The starting design was a 115-residue nanobody against a MIP18 family-like domain-containing protein from Balneolaceae.

Starting binder: QLQLVESGGGLVQAGGSMRLSCAASRNTSTMVVGWHRQAPGKQRELVAKILLEVTTYADSVKGRFTISRDNTKNTVYLQMNSLKVEDTAVYYCAAYDLPIRRYYWGQGTQVTVSS

Target: MDSTPIDRRTIVRQLRDVIDPELGVNIVDLGLVYNILIGDDKVVLEYTVTTPGCPMRRYLQQEIEKALESIEEIDNYEAKIVWEPEWNVDMIKDDVEFFAHPPPQQRV

Predicted structure:
Amino acid sequence: MDSTPIDRRTIVRQLRDVIDPELGVNIVDLGLVYNILIGDDKVVLEYTVTTPGCPMRRYLQQEIEKALESIEEIDNYEAKIVWEPEWNVDMIKDDVEFFAHPPPQQRV
Amino acid sequence: QLQLVESGGGLVQAGGSMRLSCAASRNTSTMVVGWHRQAPGKQRELVAKILLEVTTYADSVKGRFTISRDNTKNTVYLQMNSLKVEDTAVYYCAAYDLPIRRYYWGQGTQVTVSS
């Protein structure tokens, strides 16, 4: 019986619906998704949080699991929090333009 | 609409210390707030930035500069220790509102380090 291949892009698209409730930005753009490991039998998602001890860890875990469960091609998954490397502000995808190419300055 | 006002700049002797302040007109606790600097004839460069309690520094200032914030005063600070002549620049406060992807810049404050 043929199985439909799991597409990494589909997983990323679903994860963009998972919003960090403190910052109001999706976890992909915040750089919180470290690895998507697609094996023969299982998808493993490695992710982190912005601060250790964040009370939103359980909430984010649940929202990530819901996103993975919504993908019909995924029969088996694991979403696990990892602590290395430590998340830092440079991992935010949206702020790259802010720090690399700032707007023209209004110096007086 | 967000206004950022830098203060605390001036003349300081090499090896000295100085603290810059960036007062915001409203709460910035969920924004990326940072300091940039521009020396004469050089491109503007990031010095430090903070989001929540997580900080990042340029290699040239690590161990000498500390960024911090006081959310009760809507103010972000840059403590500059062991100042060098090459730290001479106009220092700008900037904020990035992540959900709406909008940048705000202060007008800058001059820091001059004399030998």

Numbering is sequential along each chain, not an antibody scheme. CDR2 sat against target Glu22, Leu23 and Trp87 through Asp90, with CDR1 also reaching Val89. CDR3 formed salt bridges to target Asp29 and Asp94 and, together with the framework, covered target Phe98 and Phe99. All structures and binding effects here are a prediction model's presumably reasonable guesses, not measurements.

## Mutant 1: p.Val32Tyr

In CDR1, Val32 rested on target Val89. Predicted binding worsened with p.Val32Tyr. The mutant could not be placed reliably, though tyrosine may simply have been too bulky.

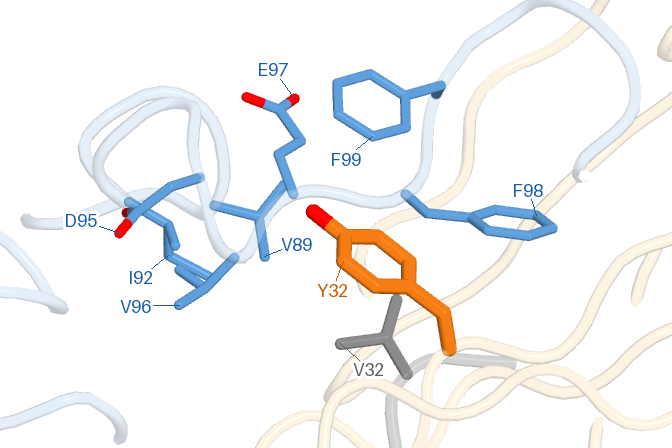
Close-up of p.Val32Tyr, with the old side chain gray, the new one orange, and target residues including Val89, Ile92 and Phe99 blue. Each close-up shows one of several predicted models, with close polar atoms joined by dashes; the discussion ignores those that don't recur across predictions.

## Mutant 2: p.Val32Ile

The same valine, against target Val89, was lengthened by one carbon. Adding p.Val32Ile was expected to make binding tighter, and it was carried forward. Isoleucine kept that contact and reached target Ile92 and Phe99, probably filling a hydrophobic hollow more completely.

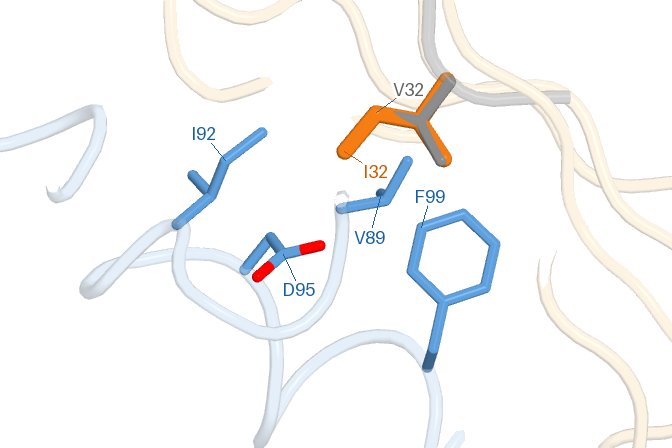
p.Val32Ile beside target Val89, Ile92 and Phe99.

## Mutant 3: p.Tyr96Phe

CDR3's Tyr96 lay against target Phe98 and Phe99 and hydrogen-bonded to the Asp94 backbone. In the model, p.Tyr96Phe appeared to have little effect on binding, so tyrosine stayed. Phenylalanine retained target Phe98 while binder Leu46 picked up target Phe99, suggesting the hydroxyl was dispensable.

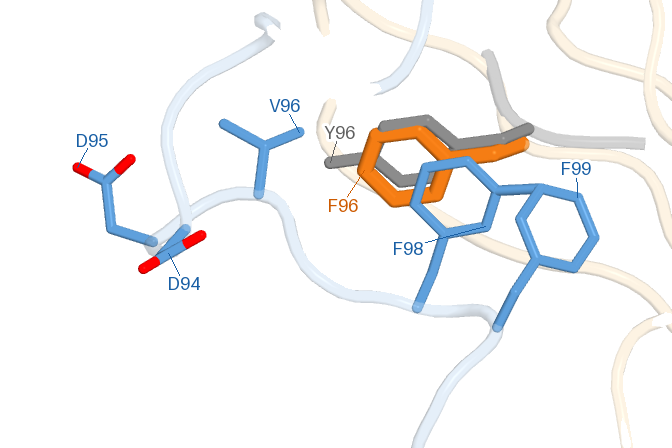
p.Tyr96Phe with target Asp94, Phe98 and Phe99.

## Mutant 4: p.Leu98His

Leu98 in CDR3 touched target Ile92. Judged against the best design so far, p.Leu98His conferred greatly diminished predicted binding. No trustworthy pose emerged, but a polar ring plausibly suited this hydrophobic contact poorly.

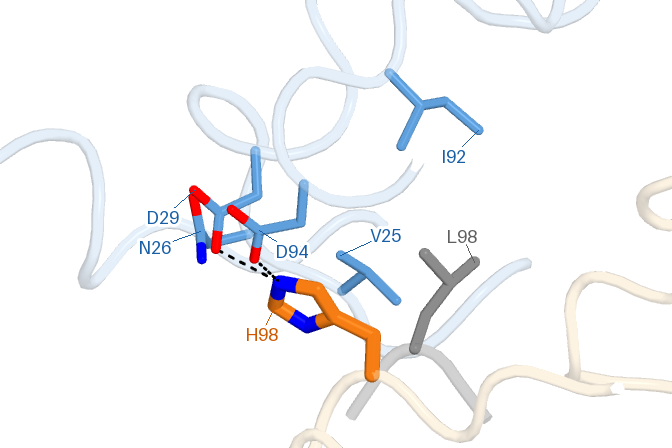
p.Leu98His among target Val25, Ile92 and Asp94.

## Mutant 5: p.Arg101Asn

Arg101 supplied CDR3's salt bridges to target Asp29 and Asp94. The binder bearing p.Arg101Asn was predicted to engage less tightly than the best design so far. Its placement was uncertain, but short, neutral asparagine presumably could not replace the charge pairing.

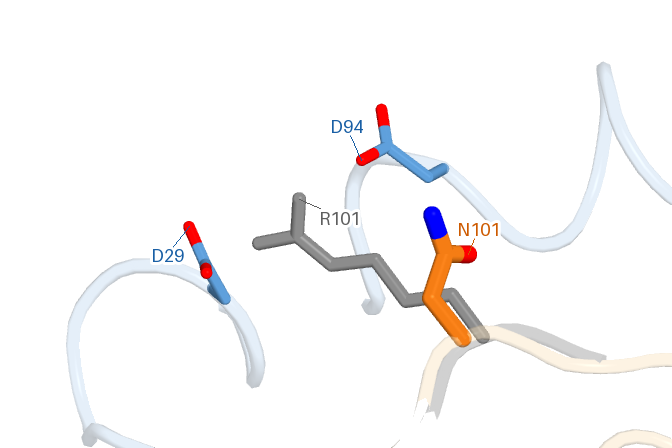
p.Arg101Asn with target Asp29 and Asp94.

## Mutant 6: p.Tyr96Leu and p.Arg101Gly

These CDR3 mutations replaced the ring on target Phe98 and Phe99 and the arginine bridging target Asp29 and Asp94. Predicted affinity for the pair was compromised. There was no dependable structure to inspect, and losing either the ring or the charge could have been responsible.

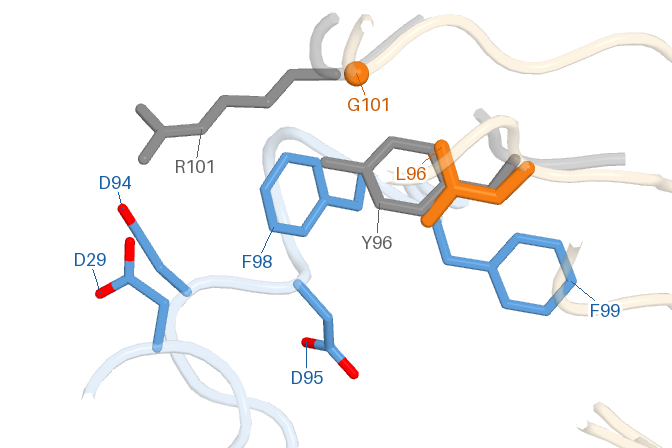
p.Tyr96Leu and p.Arg101Gly with target Asp29, Asp94, Phe98 and Phe99.

## Mutant 7: p.Thr30Leu

CDR1's Thr30 only grazed target Glu22 and Leu23. Modelled binding worsened with p.Thr30Leu. Leucine packed against both, and binder Lys49 gained target Phe99, so the contacts did not explain the decline.

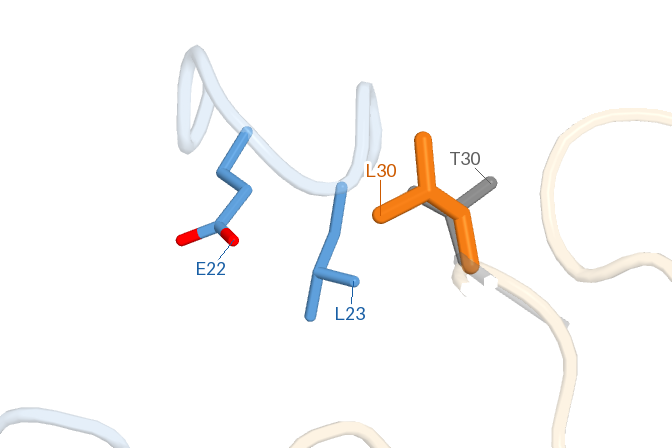
p.Thr30Leu beside target Glu22 and Leu23.

## Mutant 8: p.Val54Ser

Val54 in CDR2 lay along target Trp87, Asn88 and Val89. Adding p.Val54Ser was predicted to tighten binding, and it was kept alongside p.Val32Ile. Serine gave up Trp87 but hydrogen-bonded to the target's Val89 backbone, which probably favored a small polar partner. Binder Thr56 also gained a hydrogen bond to target Asp90 and contact with Val89.

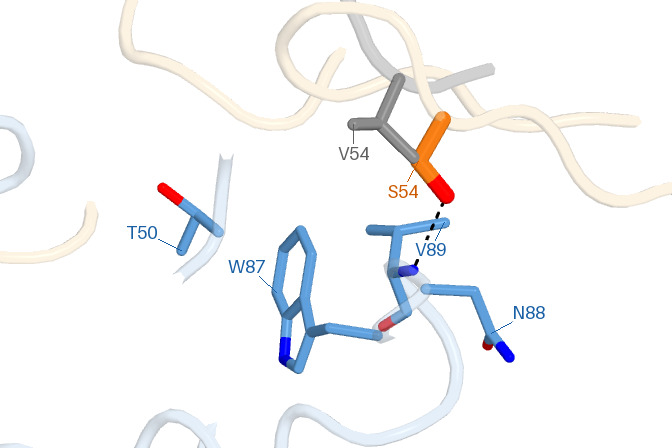
p.Val54Ser with target Trp87, Asn88 and Val89.

## Mutant 9: p.Ser54Ala

This mutation removed the hydroxyl from the serine bonded to target Val89. In the prediction, p.Ser54Ala appeared to impair binding. Alanine merely brushed target Trp87 through Val89, supporting the idea that the hydrogen bond mattered beyond small size alone.

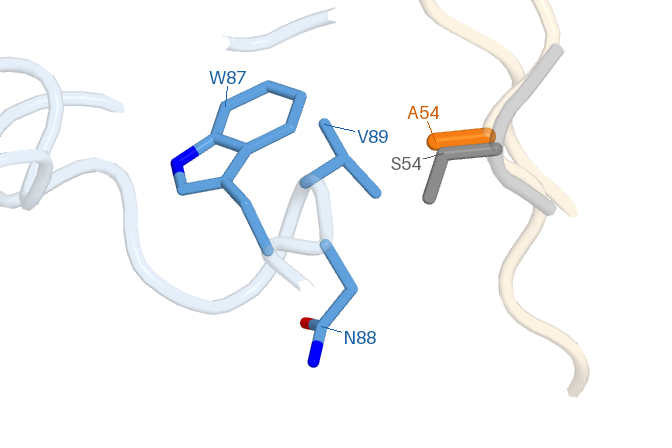
p.Ser54Ala beside target Trp87, Asn88 and Val89.

## Mutant 10: p.Leu52Asn and p.Pro99Leu

CDR2's Leu52 contacted target Glu22 and Leu23, while CDR3's Pro99 met target Val25. Against the best design so far, the two mutations conferred sharply diminished computed binding. The asparagine lost Glu22, whereas the new leucine still met Val25. Reduced hydrophobic cover or a loosened CDR3 could have been the cause, but neither mutation was tried alone.

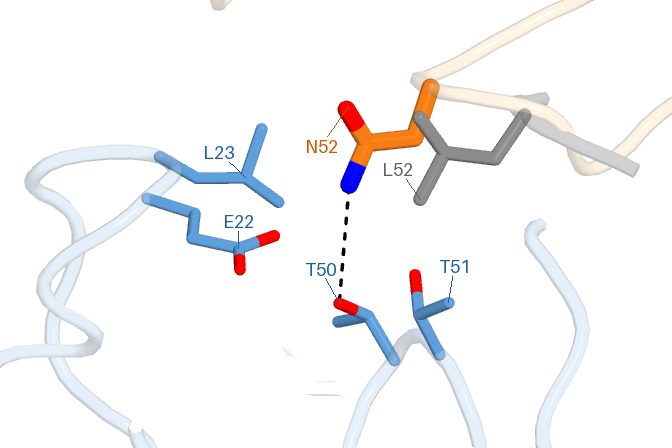
p.Leu52Asn with target Glu22, Leu23, Thr50 and Thr51.

## Mutant 11: p.Thr56Tyr

Thr56 in CDR2 touched target Val89 and hydrogen-bonded to Asp90. The binder bearing p.Thr56Tyr was expected to engage about as tightly as the best design so far, and was not adopted. Tyrosine kept only packing against target Asp90, but new hydrogen bonds to target Asn88 from binder Ser54 and the Thr55 backbone may have compensated.

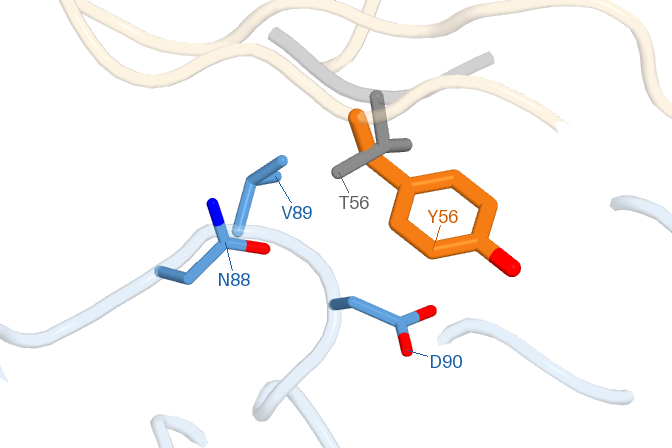
p.Thr56Tyr near target Asn88, Val89 and Asp90.

## Mutant 12: p.Ile32Tyr

Binder Ile32 nestled among target Val89, Ile92 and Phe99. Predicted affinity with p.Ile32Tyr was severely compromised. Tyrosine kept those partners and bonded to the Val89 backbone, but binder Ser54 lost its own bond there, and binder Thr30 and Lys49 lost contacts too. The large ring likely disturbed the surrounding fit, consistent with mutant 1.

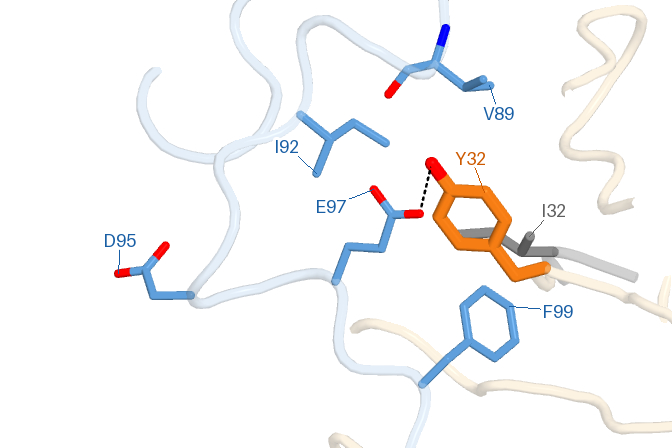
p.Ile32Tyr among target Val89, Ile92 and Phe99.

## Mutant 13: p.Thr56Ser and p.Tyr103Leu

Binder Thr56 contacted target Val89 and Asp90, and CDR3's Tyr103 leaned on target Phe98. Predicted binding improved with the pair, and both were carried forward. Serine preserved the Asp90 hydrogen bond, leucine settled against target Phe99 and Pro102, and binder Ala94 and Tyr96 also gained target Phe99. Better enclosure of that ring may have helped, although neither mutation could be credited separately.

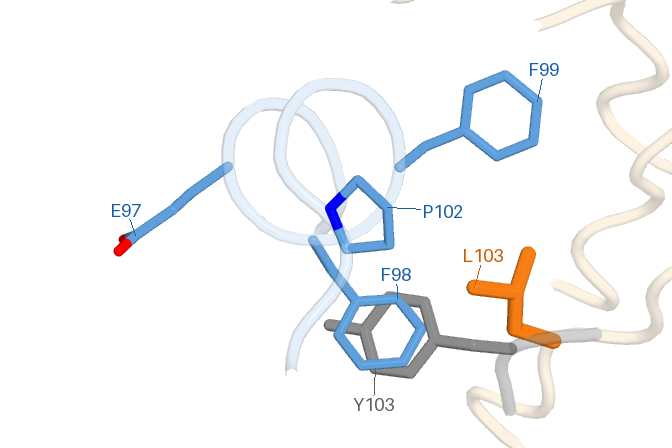
p.Tyr103Leu with target Phe98, Phe99 and Pro102.

## Mutant 14: p.Ser54Leu

Binder Ser54 still touched target Asn88 and bonded to the Val89 backbone. Adding p.Ser54Leu was expected to make binding much weaker. Leucine contacted only target Trp87, probably because a bulky side chain without a hydroxyl could not settle against that backbone.

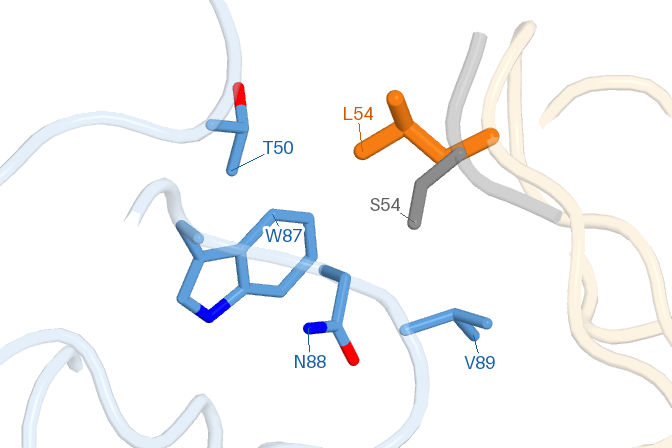
p.Ser54Leu near target Trp87, Asn88 and Val89.

## Mutant 15: p.Ile32Leu

Binder Ile32 now contacted target Val89, Asp95 and Phe99. p.Ile32Leu appeared to leave modelled binding about unchanged, so isoleucine stayed. The pose shifted, putting leucine on target Phe98 and taking binder His36 and Ala94 off target Phe99. New contacts, including a salt bridge from binder Lys49 to target Asp95, perhaps offset those losses.

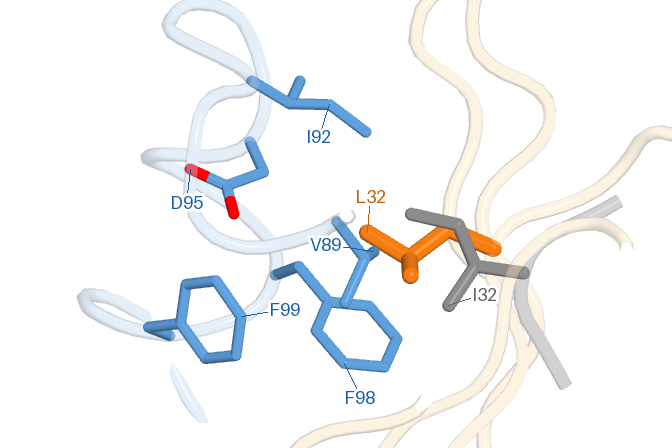
p.Ile32Leu with target Val89, Asp95, Phe98 and Phe99.

## Mutant 16: p.Tyr96Ile

Binder Tyr96 spanned target Asp95, Phe98 and Phe99. Compared with the best design so far, p.Tyr96Ile conferred diminished predicted binding. Isoleucine made no consistent contact, and binder His36, Lys49 and Ala94 lost interactions with target Phe99. Since phenylalanine had been tolerated, a broad aromatic ring seemed to matter here.

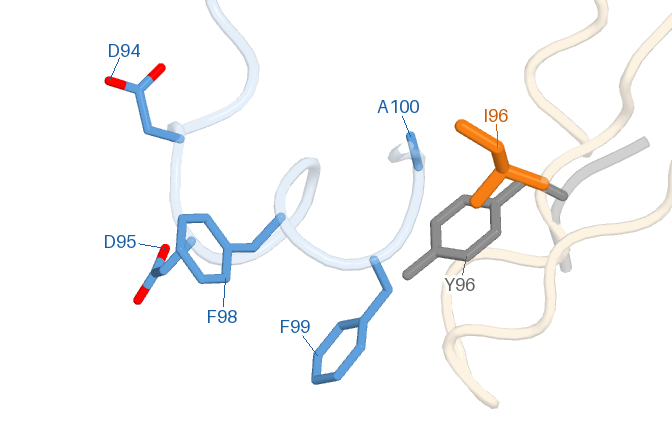
p.Tyr96Ile beside target Asp95, Phe98 and Phe99.

## What the predictions favored

The best design overall carried p.Val32Ile, p.Val54Ser, p.Thr56Ser and p.Tyr103Leu. Its interface was confidently modelled, and its predicted binding was far better than the starting design's.

Final binder: QLQLVESGGGLVQAGGSMRLSCAASRNTSTMIVGWHRQAPGKQRELVAKILLESTSYADSVKGRFTISRDNTKNTVYLQMNSLKVEDTAVYYCAAYDLPIRRLYWGQGTQVTVSS

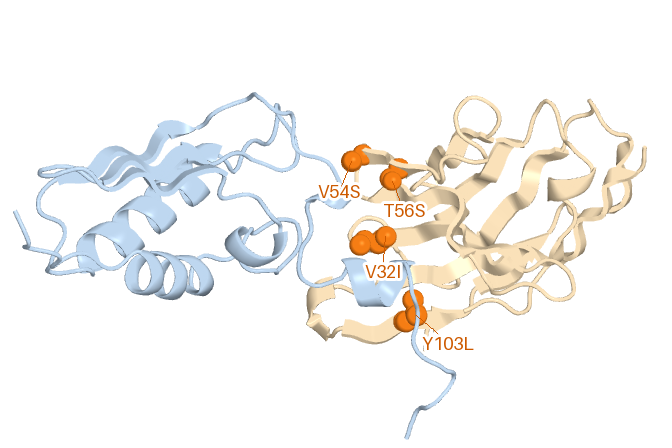
The whole final complex, with the target pale blue, the binder pale orange, and side chains that differ from the start as orange spheres.

The predictions favored well-fitted hydrophobic cover over target Val89, Phe98 and Phe99: isoleucine or leucine at binder position 32 and an aromatic ring at 96, supported by framework His36 and Leu46. Binder Leu103 also suited this patch, though it was tried only together with Ser56.

Along target Asn88 through Asp90, they favored serine at binder position 54, while 56 was more permissive. The final model paired binder Lys49 and Arg101 with target Asp90 and Asp94, respectively, and laid binder Leu51, Leu52 and Pro99 over the target's Glu22 to Val25 loop.

On the binder, the predictions argued against tyrosine at 32, nonpolar side chains at 54, isoleucine at 96, histidine at 98, losing the charge at 101, and combining Asn52 with Leu99. They also disfavored Leu30 despite its added packing, so extra contact alone was a poor guide.